# Changes to a minibinder against a DUF86 domain-containing protein

The target was a DUF86 domain-containing protein.

Target sequence: MRDSTAKDLRLLRGTLIYIEDIEQTLNRFGRDYETFYHDRVFFNTISMCLMQIGEYTVGNSGFSEEFKEKNSGKVDWKRLRNMRNMFAHSYSTMNERQIFRMATEYIPVYKEFCRQELARLKKEGR

Starting binder sequence: MQEEILKEARKVLEKMKKTDDPDDYEELAKELKDLLSELQELVWDEGAPDSISDEFWSIASQAEEVAKRFQ

Predicted complex (target, then binder):
């Protein structure tokens, strides 16, 4: 298994752990934006999970550029990077509605990609 | 529409840089926040070229610097 493939595999596993945390949080608090906006525990938990997921998509410690290029038709890498940048900049760009939309609308799509790609890489690497 | 919002955001940012009136600044800061939020919503729905994203973050960074004058 190439070093870049081993890293990409580890990041897929980590991503799925944080996605599961998002799902458990949504199940606990509900899928209601008004509750999300007003409950600091709900907001902070979702935000922490999304921030970690976003970190895995940028920089030298994130998914390899080869991995991202090969999957550019399946994954909206710009959307994930923009989400990560929102957390890296302060209050002038924080958009709670966009954070909630990421958690409830895009994360299910990204989960399916991560699950399928993890299974594929495990079979190839044996 | 994304470029139109950026054009307006640039105008508001330049006014923020020039004003010394805290009440004027606060009104401009609210306007800029609304414009940037609208742009984020459009970019979510439509996607954006890197030039749009780069300028968005440049405007945001400059606004953070201006805010320091009014703390």
């Amino acid at each position: 298994m190439r070093d870049s493939t081993a890293k990409d595999l580890r990041l897929l596993r980590g991503t799925l752990i944080y996605i599961e945390d998002i799902e458990q949080t949504l199940n606990r608090f509900g899928r209601d934006y008004e509750t999300f906006y007003h409950d600091r525990v709900f907001f902070n938990t979702i935000s922490m999970c999304l921030m970690q997921i976003g970190e895995y998509t940028v920089g030298n410690s994130g998914f390899s550029e080869e991995f991202k290029e090969k999957n550019s038709g399946k994954v909206d890498w710009k959307r994930l990077r923009n989400m990560r940048n929102m957390f890296a900049h302060s209050y002038s760009t924080m958009n709670e509605r966009q954070i909630f939309r990421m958690a409830t609308e895009y994360i299910p799509v990204y989960k399916e990609f991560c699950r399928q790609e993890l299974a594929r890489l495990k079979k190839e690497g044996r | 529409m994304q470029e139109e919002i950026l054009k307006e955001a640039r105008k508001v940012l330049e006014k923020m840089k020039k004003t010394d009136d805290p009440d004027d600044y606060e009104e401009l800061a609210k306007e800029l926040k609304d414009l940037l939020s609208e742009l984020q919503e459009l970019v979510w729905d439509e996607g954006a070229p890197d030039s749009i994203s780069d300028e968005f973050w440049s405007i945001a960074s400059q606004a953070e610097e201006v805010a320091k004058r009014f703390q």

All structures and binding changes described here were computational predictions, not experimental observations.

## Round 1: Q40E/W57M

Predicted affinity for the Q40E/W57M variant went down. In the parent sequence, Gln40 on helix 2 hydrogen-bonded to target Asn95 and the Thr93 backbone, while Trp57 on helix 3 lay against target Asn85, Met86, His89 and Thr93. The variant could not be placed reliably on the target. Either the added charge or the loss of the broad indole ring could have been responsible, and neither change was kept.

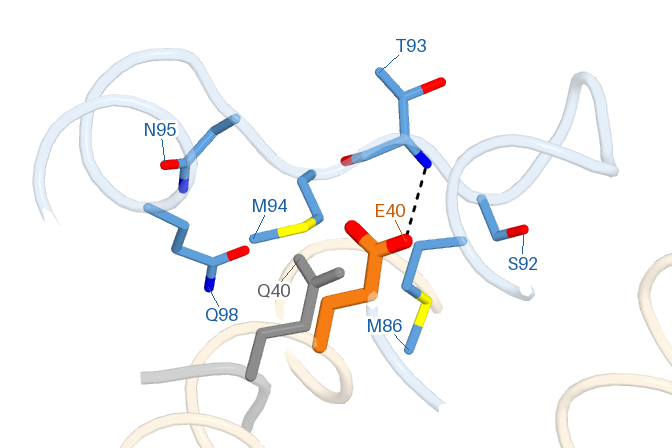
Q40E near target Thr93, Asn95 and Gln98, with the old side chain in gray, the new one in orange and target residues in blue. These views use one predicted model apiece and draw its polar contacts as dashes; the text counts only contacts that most of the models share.

## Round 2: E64L

The E64L variant's modelled grip on the target was looser than before. Binder Glu64, on helix 3, had hydrogen-bonded to the backbone of target Ser90. A leucine side chain cannot make that bond, and no trustworthy bound structure emerged, suggesting that this site favored a polar partner. The change was dropped.

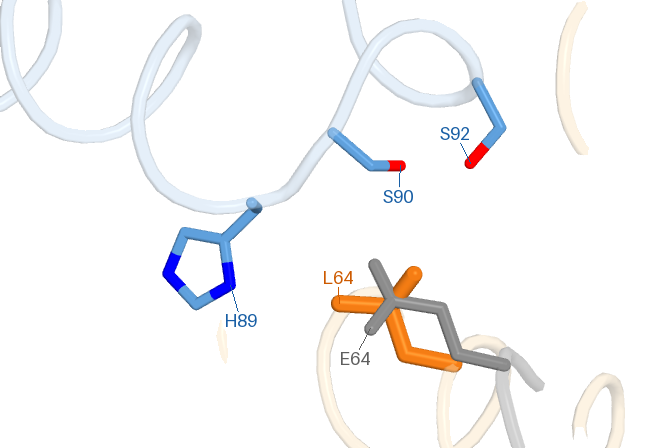
E64L beside target His89, Ser90 and Ser92.

## Round 3: W44S/A48W/F56H

The computed affinity conferred by W44S/A48W/F56H trailed that of the parent sequence. Binder Trp44, on helix 2, had rested against target Arg79, Gln98, Arg101, Met102 and Tyr106, with a backbone hydrogen bond to Arg79. Ala48 in the binder's loop had made a backbone hydrogen bond to target Lys78, and Phe56 on helix 3 had touched target Thr93. The variant's placement was uncertain, and it was discarded. Removing the tryptophan's wide contact surface was a plausible cause, though it was not tested alone.

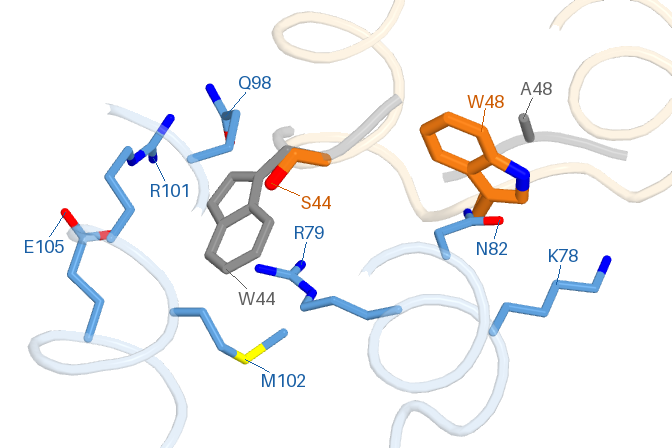
W44S and A48W, overlaid on the parent's pose, near target Lys78, Arg79, Arg101 and Met102.

## Round 4: F56D/E64L

Predicted affinity fell for F56D/E64L, and the parent sequence stayed. The pair put a charge where binder Phe56 had met target Thr93 and again removed the side chain that bonded to target Ser90. No dependable complex was obtained. Since E64L had been unfavorable alone, the effect of F56D remained unknown.

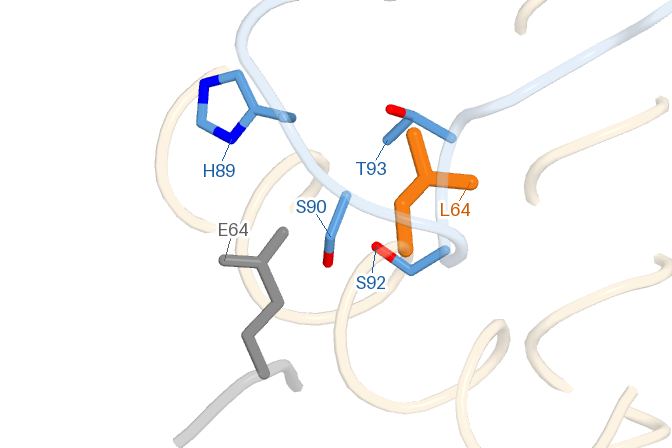
E64L, overlaid on the parent's pose, with target His89, Ser90, Ser92 and Thr93.

## Round 5: D50A/W57M

The D50A/W57M variant was predicted to hold the target more loosely than before. Alanine removed the carboxylate through which binder Asp50, on helix 3, formed salt bridges with target Lys78 and Arg81. Methionine replaced the flat ring of binder Trp57 with a flexible chain. The binding mode was unresolved, the two effects could not be separated, and both changes were dropped.

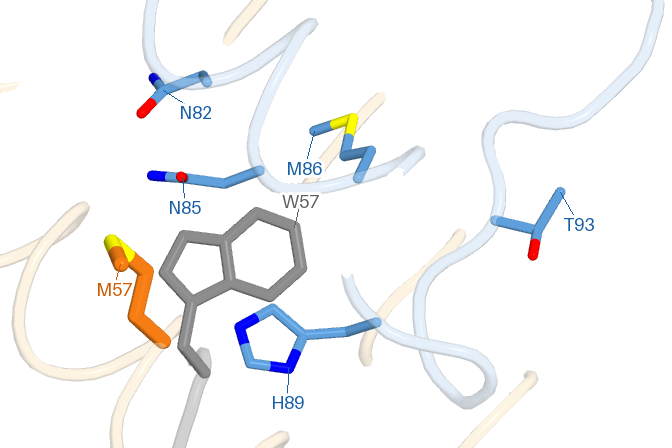
W57M among target Asn85, Met86, His89 and Thr93.

## Round 6: W57H

With W57H, computed affinity fell short of the parent sequence's. Histidine kept an aromatic ring but gave no convincing bound arrangement. Its small, polar ring was probably a poor substitute for indole against target Met86 and its neighbors. The binder retained Trp57.

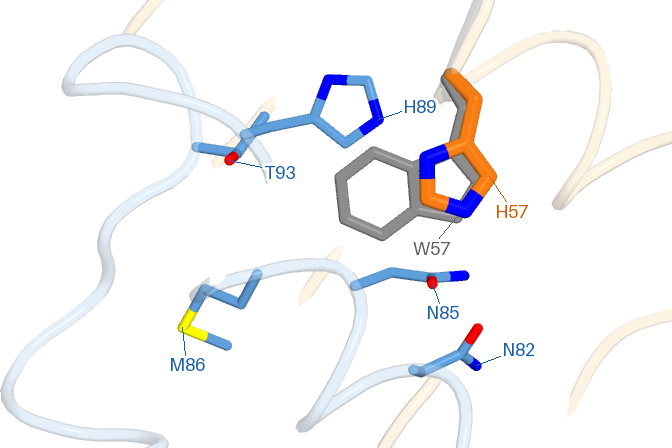
W57H, overlaid on the parent's pose, facing target Asn85, Met86 and His89.

## Round 7: E64D

Predicted affinity for the E64D variant went up. Where binder Glu64 had reached the backbone of target Ser90, Asp64 hydrogen-bonded to target His89, and binder Ala60 also came to rest on that histidine. Aspartate carries the same charge on a shorter chain, which may have let helix 3 sit more snugly. This variant became the parent sequence.

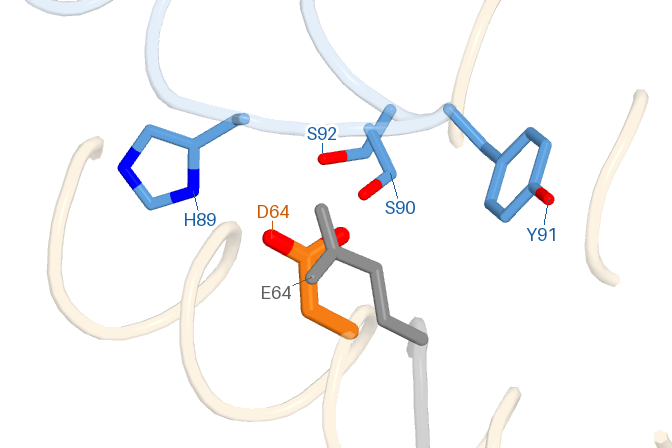
E64D alongside target His89, Ser90, Tyr91 and Ser92.

## Round 8: S53D

The S53D variant's modelled grip was tighter than before. Binder Ser53, on helix 3, had only grazed target Lys78 and Asn82. Asp53 formed a salt bridge with the lysine and a hydrogen bond with the asparagine, and binder Glu41 gained a hydrogen bond to target Gln98. The carboxylate appeared to make use of a positive charge already within reach, and it was carried forward.

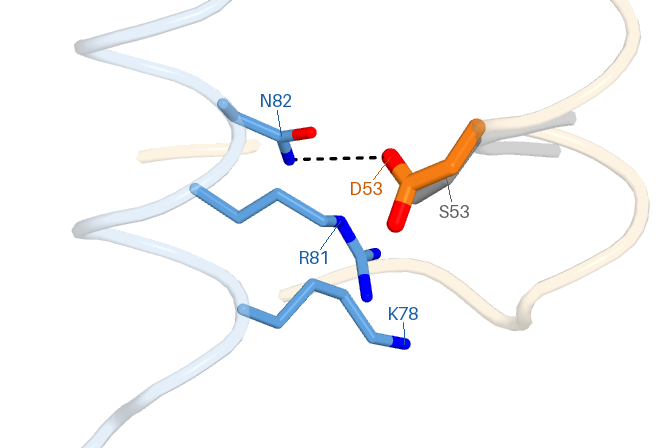
S53D near target Lys78, Arg81 and Asn82.

## Round 9: A29V/Q40Y/A60G

The affinity predicted for A29V/Q40Y/A60G trailed that of the parent sequence by a wide margin. Binder Ala29, on helix 2, had touched target Tyr91, binder Gln40 had bonded to target Thr93, Asn95 and Gln98, and binder Ala60 had met target His89. The variant had no reliable placement and was rejected. Crowding from the larger side chains or a helix loosened by glycine were possible, untested explanations.

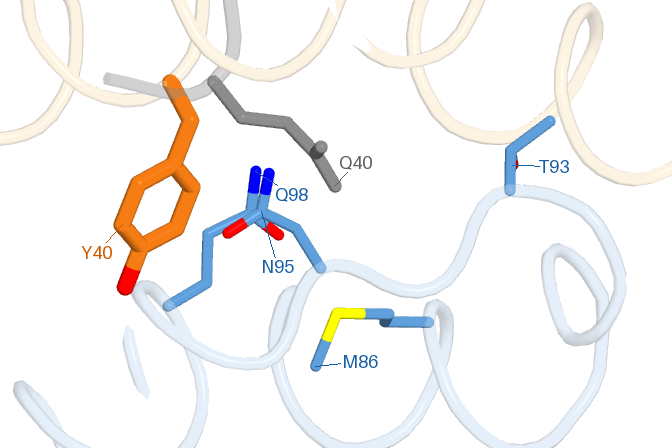
Q40Y with target Met86, Thr93, Asn95 and Gln98.

## Round 10: S37H/W57L

Predicted affinity for S37H/W57L stayed about the same. Binder Ser37, on helix 2, had scarcely reached target Asn95, whereas His37 lay against it and hydrogen-bonded to the target's Met94 backbone. Binder Leu57 kept only the contact with target Asn85, giving up the rest of tryptophan's footprint, including a hydrogen bond to target Asn82. Binder Gln40 also lost its backbone bond to target Gln98. Gains at position 37 may have offset losses at 57, but neither change was tested alone or kept.

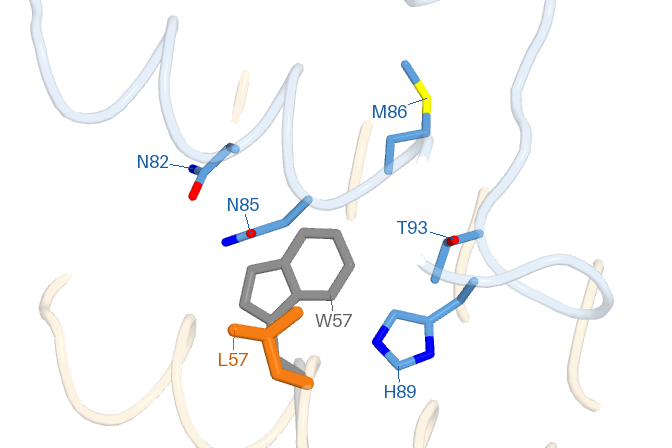
W57L opposite target Asn82, Asn85, Met86 and His89.

## Round 11: A60T

A60T loosened the binder's predicted grip. In place of alanine's packing against target His89, Thr60 hydrogen-bonded to that residue's backbone and touched target Ser90. Binder Asp64 gained a bond to target Ser92, binder Leu36 shifted from target Ser92 to Thr93, and binder Gln40 lost bonds to target Thr93 and Gln98. The branched side chain seemed to disturb the fit well beyond its own site, so alanine stayed.

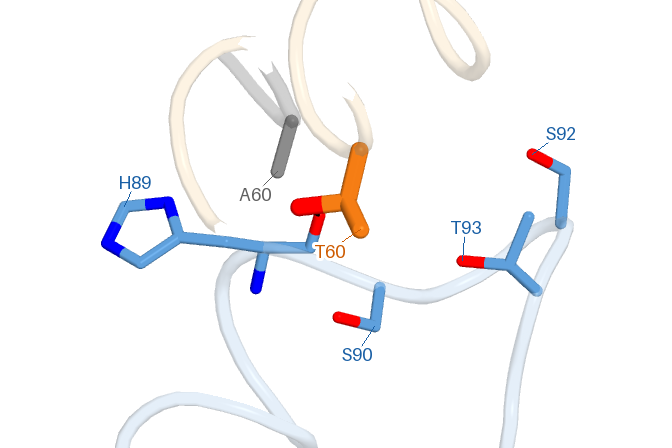
A60T next to target His89, Ser90, Ser92 and Thr93.

## Round 12: E41S/D64Q

The computed affinity of E41S/D64Q was below that of the parent sequence. Binder Glu41, on helix 2, had made a hydrogen bond to target Gln98 and a salt bridge with target Arg101, but serine hardly reached either. Binder Gln64 merely brushed target Ala88 and His89, losing aspartate's hydrogen bond, and binder Gln40 lost its backbone bond to target Gln98. The removal of either acid could have explained the decline, and both were retained.

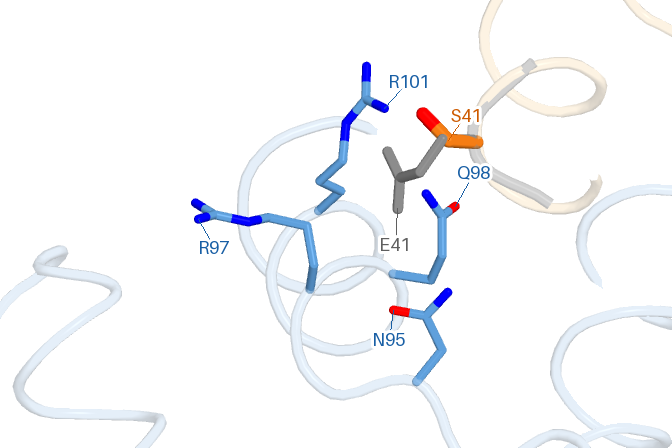
E41S near target Asn95, Gln98 and Arg101.

## Round 13: K17E/A48S

Predicted affinity rose for K17E/A48S. Binder position 17, on helix 1, made no lasting target contact as either residue, and Ser48 kept the loop's backbone hydrogen bond to target Lys78. Binder Asp53 lost its hydrogen bond to target Asn82. These contacts did not explain the gain. Both changes entered the parent sequence.

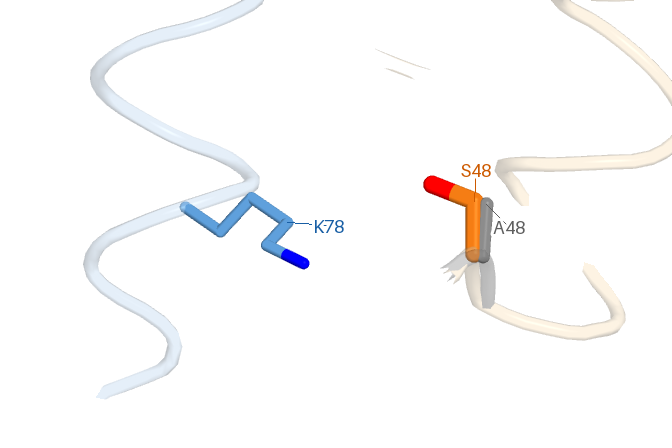
A48S beside target Lys78.

## Round 14: W57Y

The W57Y variant's modelled grip was far looser than before. Tyrosine hydrogen-bonded to the backbone of target Asn82 and still met target Asn85 and His89, but lacked tryptophan's packing against Asn82, Met86 and Thr93. Binder Trp44 lost contact with target Glu105 and Tyr106, and binder Asp53 lost packing against target Lys78.

A hydrogen bond from binder Lys33 to target Met94 and a salt bridge from binder Asp50 to target Arg81 did not compensate. As with histidine, a more polar ring of a different shape seemed to suit this patch poorly. The change was discarded.

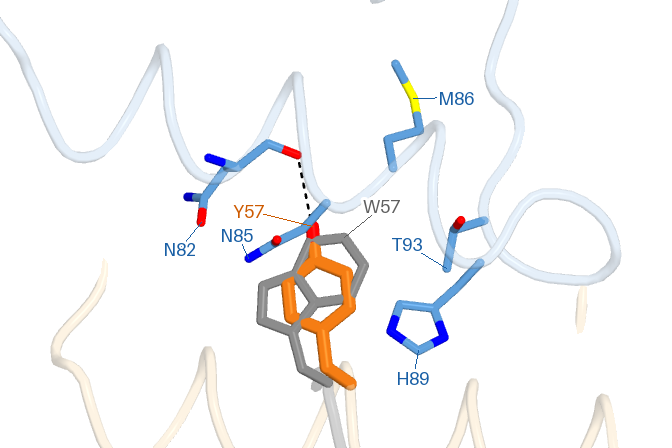
W57Y among target Asn82, Asn85, Met86, His89 and Thr93.

## Round 15: Q2M/Q40M/F56L

The predicted affinity conferred by Q2M/Q40M/F56L exceeded that of the parent sequence. Binder Met40 traded glutamine's hydrogen bonds to target Thr93, Asn95 and Gln98 for packing against target Asn82. Binder Leu56 gave up phenylalanine's contact with target Thr93, and position 2 on helix 1 had no persistent target contact before or after.

Along helix 2, binder Lys33, Leu36 and Ser37 gained packing against target Met94, Thr93 and Asn95, respectively. Binder Glu41 lost its bonds to target Gln98 and Arg101, and binder Trp44 no longer lay against that arginine. The new packing may have outweighed these losses, although no single change could be credited. All three were carried forward.

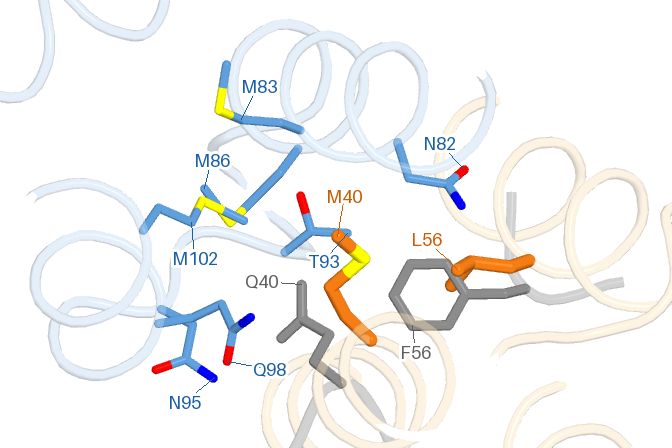
Q40M and F56L with target Asn82, Met86, Thr93, Asn95 and Gln98.

## Round 16: M40L

Predicted affinity for M40L was essentially unchanged. Leucine touched target Met86 instead of Asn82, and binder Trp44 lost contact with target Met83. The site appeared to accept either of these similarly sized nonpolar side chains. Met40 remained in the parent sequence.

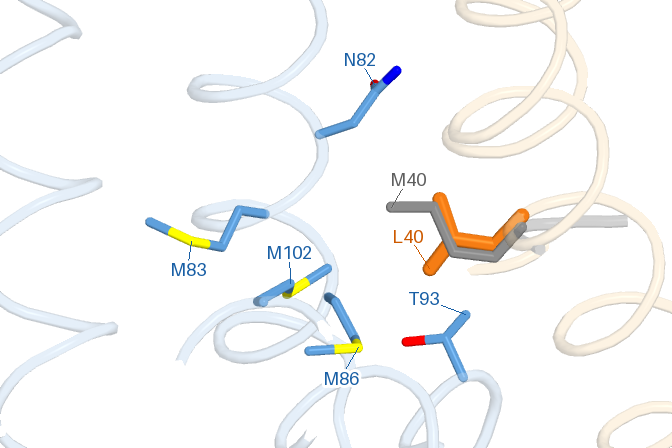
M40L near target Asn82, Met83 and Met86.

## Round 17: D50Q

The D50Q variant's computed grip was neither appreciably tighter nor looser. The salt bridge from binder Asp50 to target Lys78 gave way to a hydrogen bond from Gln50 to target Arg81. A neutral polar residue seemed sufficient here, perhaps because binder Asp53 also paired with Lys78. The change was not adopted.

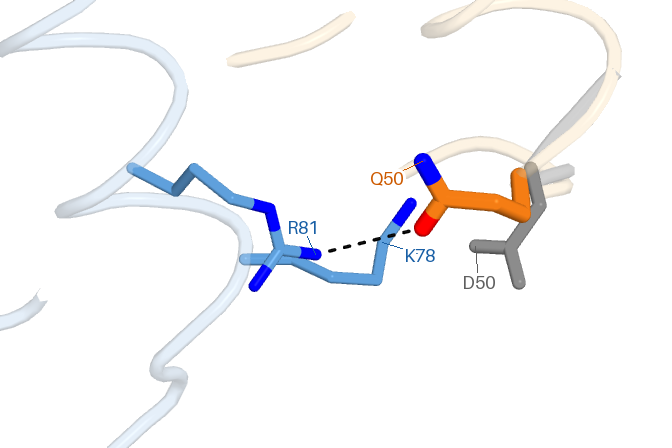
D50Q with target Lys78 and Arg81.

## Round 18: A60Y

The affinity computed for A60Y lagged far behind that of the parent sequence. Tyrosine kept alanine's contact with target His89 and added Thr93, while binder Ala63 and Asp64 picked up contacts with target Tyr91. However, binder Trp57 lost target Thr93, and binder Lys33 lost target Met94. As with threonine, extra bulk probably displaced more useful interactions. Ala60 was retained.

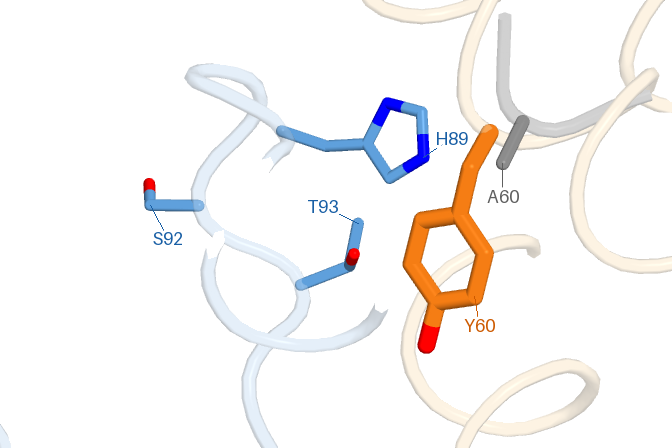
A60Y facing target His89, Ser92 and Thr93.

## Round 19: K33Y

Predicted affinity for K33Y went down. Binder Lys33 had lain against target Ser92 and Met94. Tyrosine kept both, adding target Thr93 and a hydrogen bond to the Met94 backbone. Elsewhere, binder Ser37 lost target Asn95 and binder Trp44 lost target Met83, so the local gain may have come at the expense of the fit along helix 2. The change was dropped.

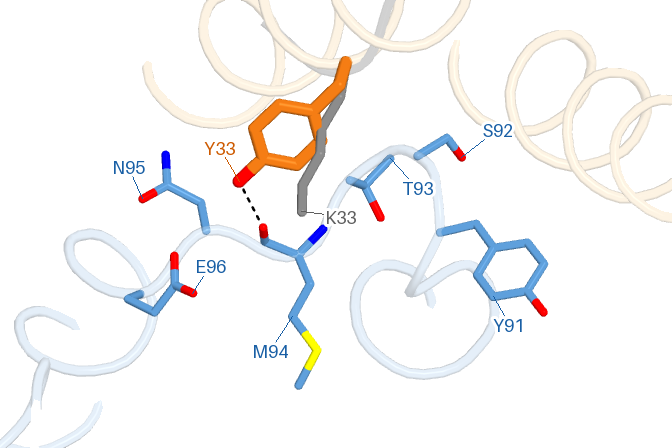
K33Y beside target Ser92, Thr93, Met94 and Asn95.

## The final design

The best design was the variant from round 15, carrying Q2M/K17E/Q40M/A48S/S53D/F56L/E64D relative to the start. Its predicted binding was far better than that of the starting design, and its interface was modelled with confidence.

Final binder sequence: MMEEILKEARKVLEKMEKTDDPDDYEELAKELKDLLSELMELVWDEGSPDSIDDELWSIASQADEVAKRFQ

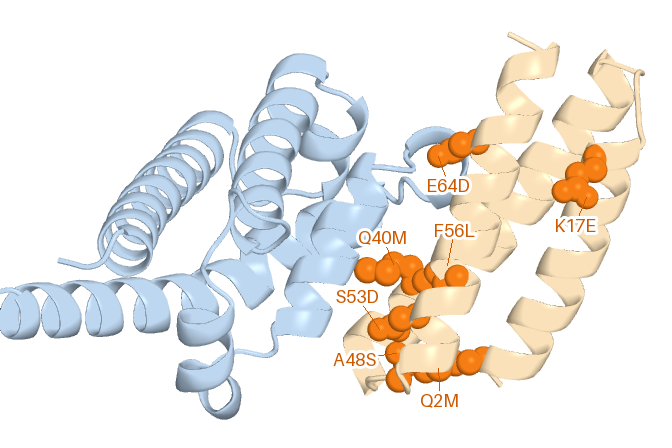
The whole final complex, with the target in pale blue, the binder in pale orange and side chains that differ from the start as orange spheres.

## What the predictions favored

The predictions favored a binder built around two broadly packed tryptophans. Trp44 covered target Arg79, Met83, Gln98, Met102 and Tyr106, although it was never changed alone. Trp57 covered target Asn82, Asn85, Met86, His89 and Thr93.

Short acidic side chains gave the clearest gains, with binder Asp53 facing target Lys78 and Asn82, and binder Asp64 facing target His89. Binder Asp45 paired with target Arg101, and binder Glu41 ended up hydrogen-bonded to target Asn95. Binder position 50 accepted aspartate or glutamine, and position 40 accepted methionine or leucine. A small alanine suited position 60, while binder Lys33, Leu36 and Ser37 lined the target's Ser92 to Asn95 stretch.

The binder changes to avoid, by these predictions, were histidine or tyrosine at 57, leucine at 64, threonine or tyrosine at 60, and tyrosine at 33. At positions 33 and 60, preserving the fit of the whole interface appeared to matter more than adding local contacts.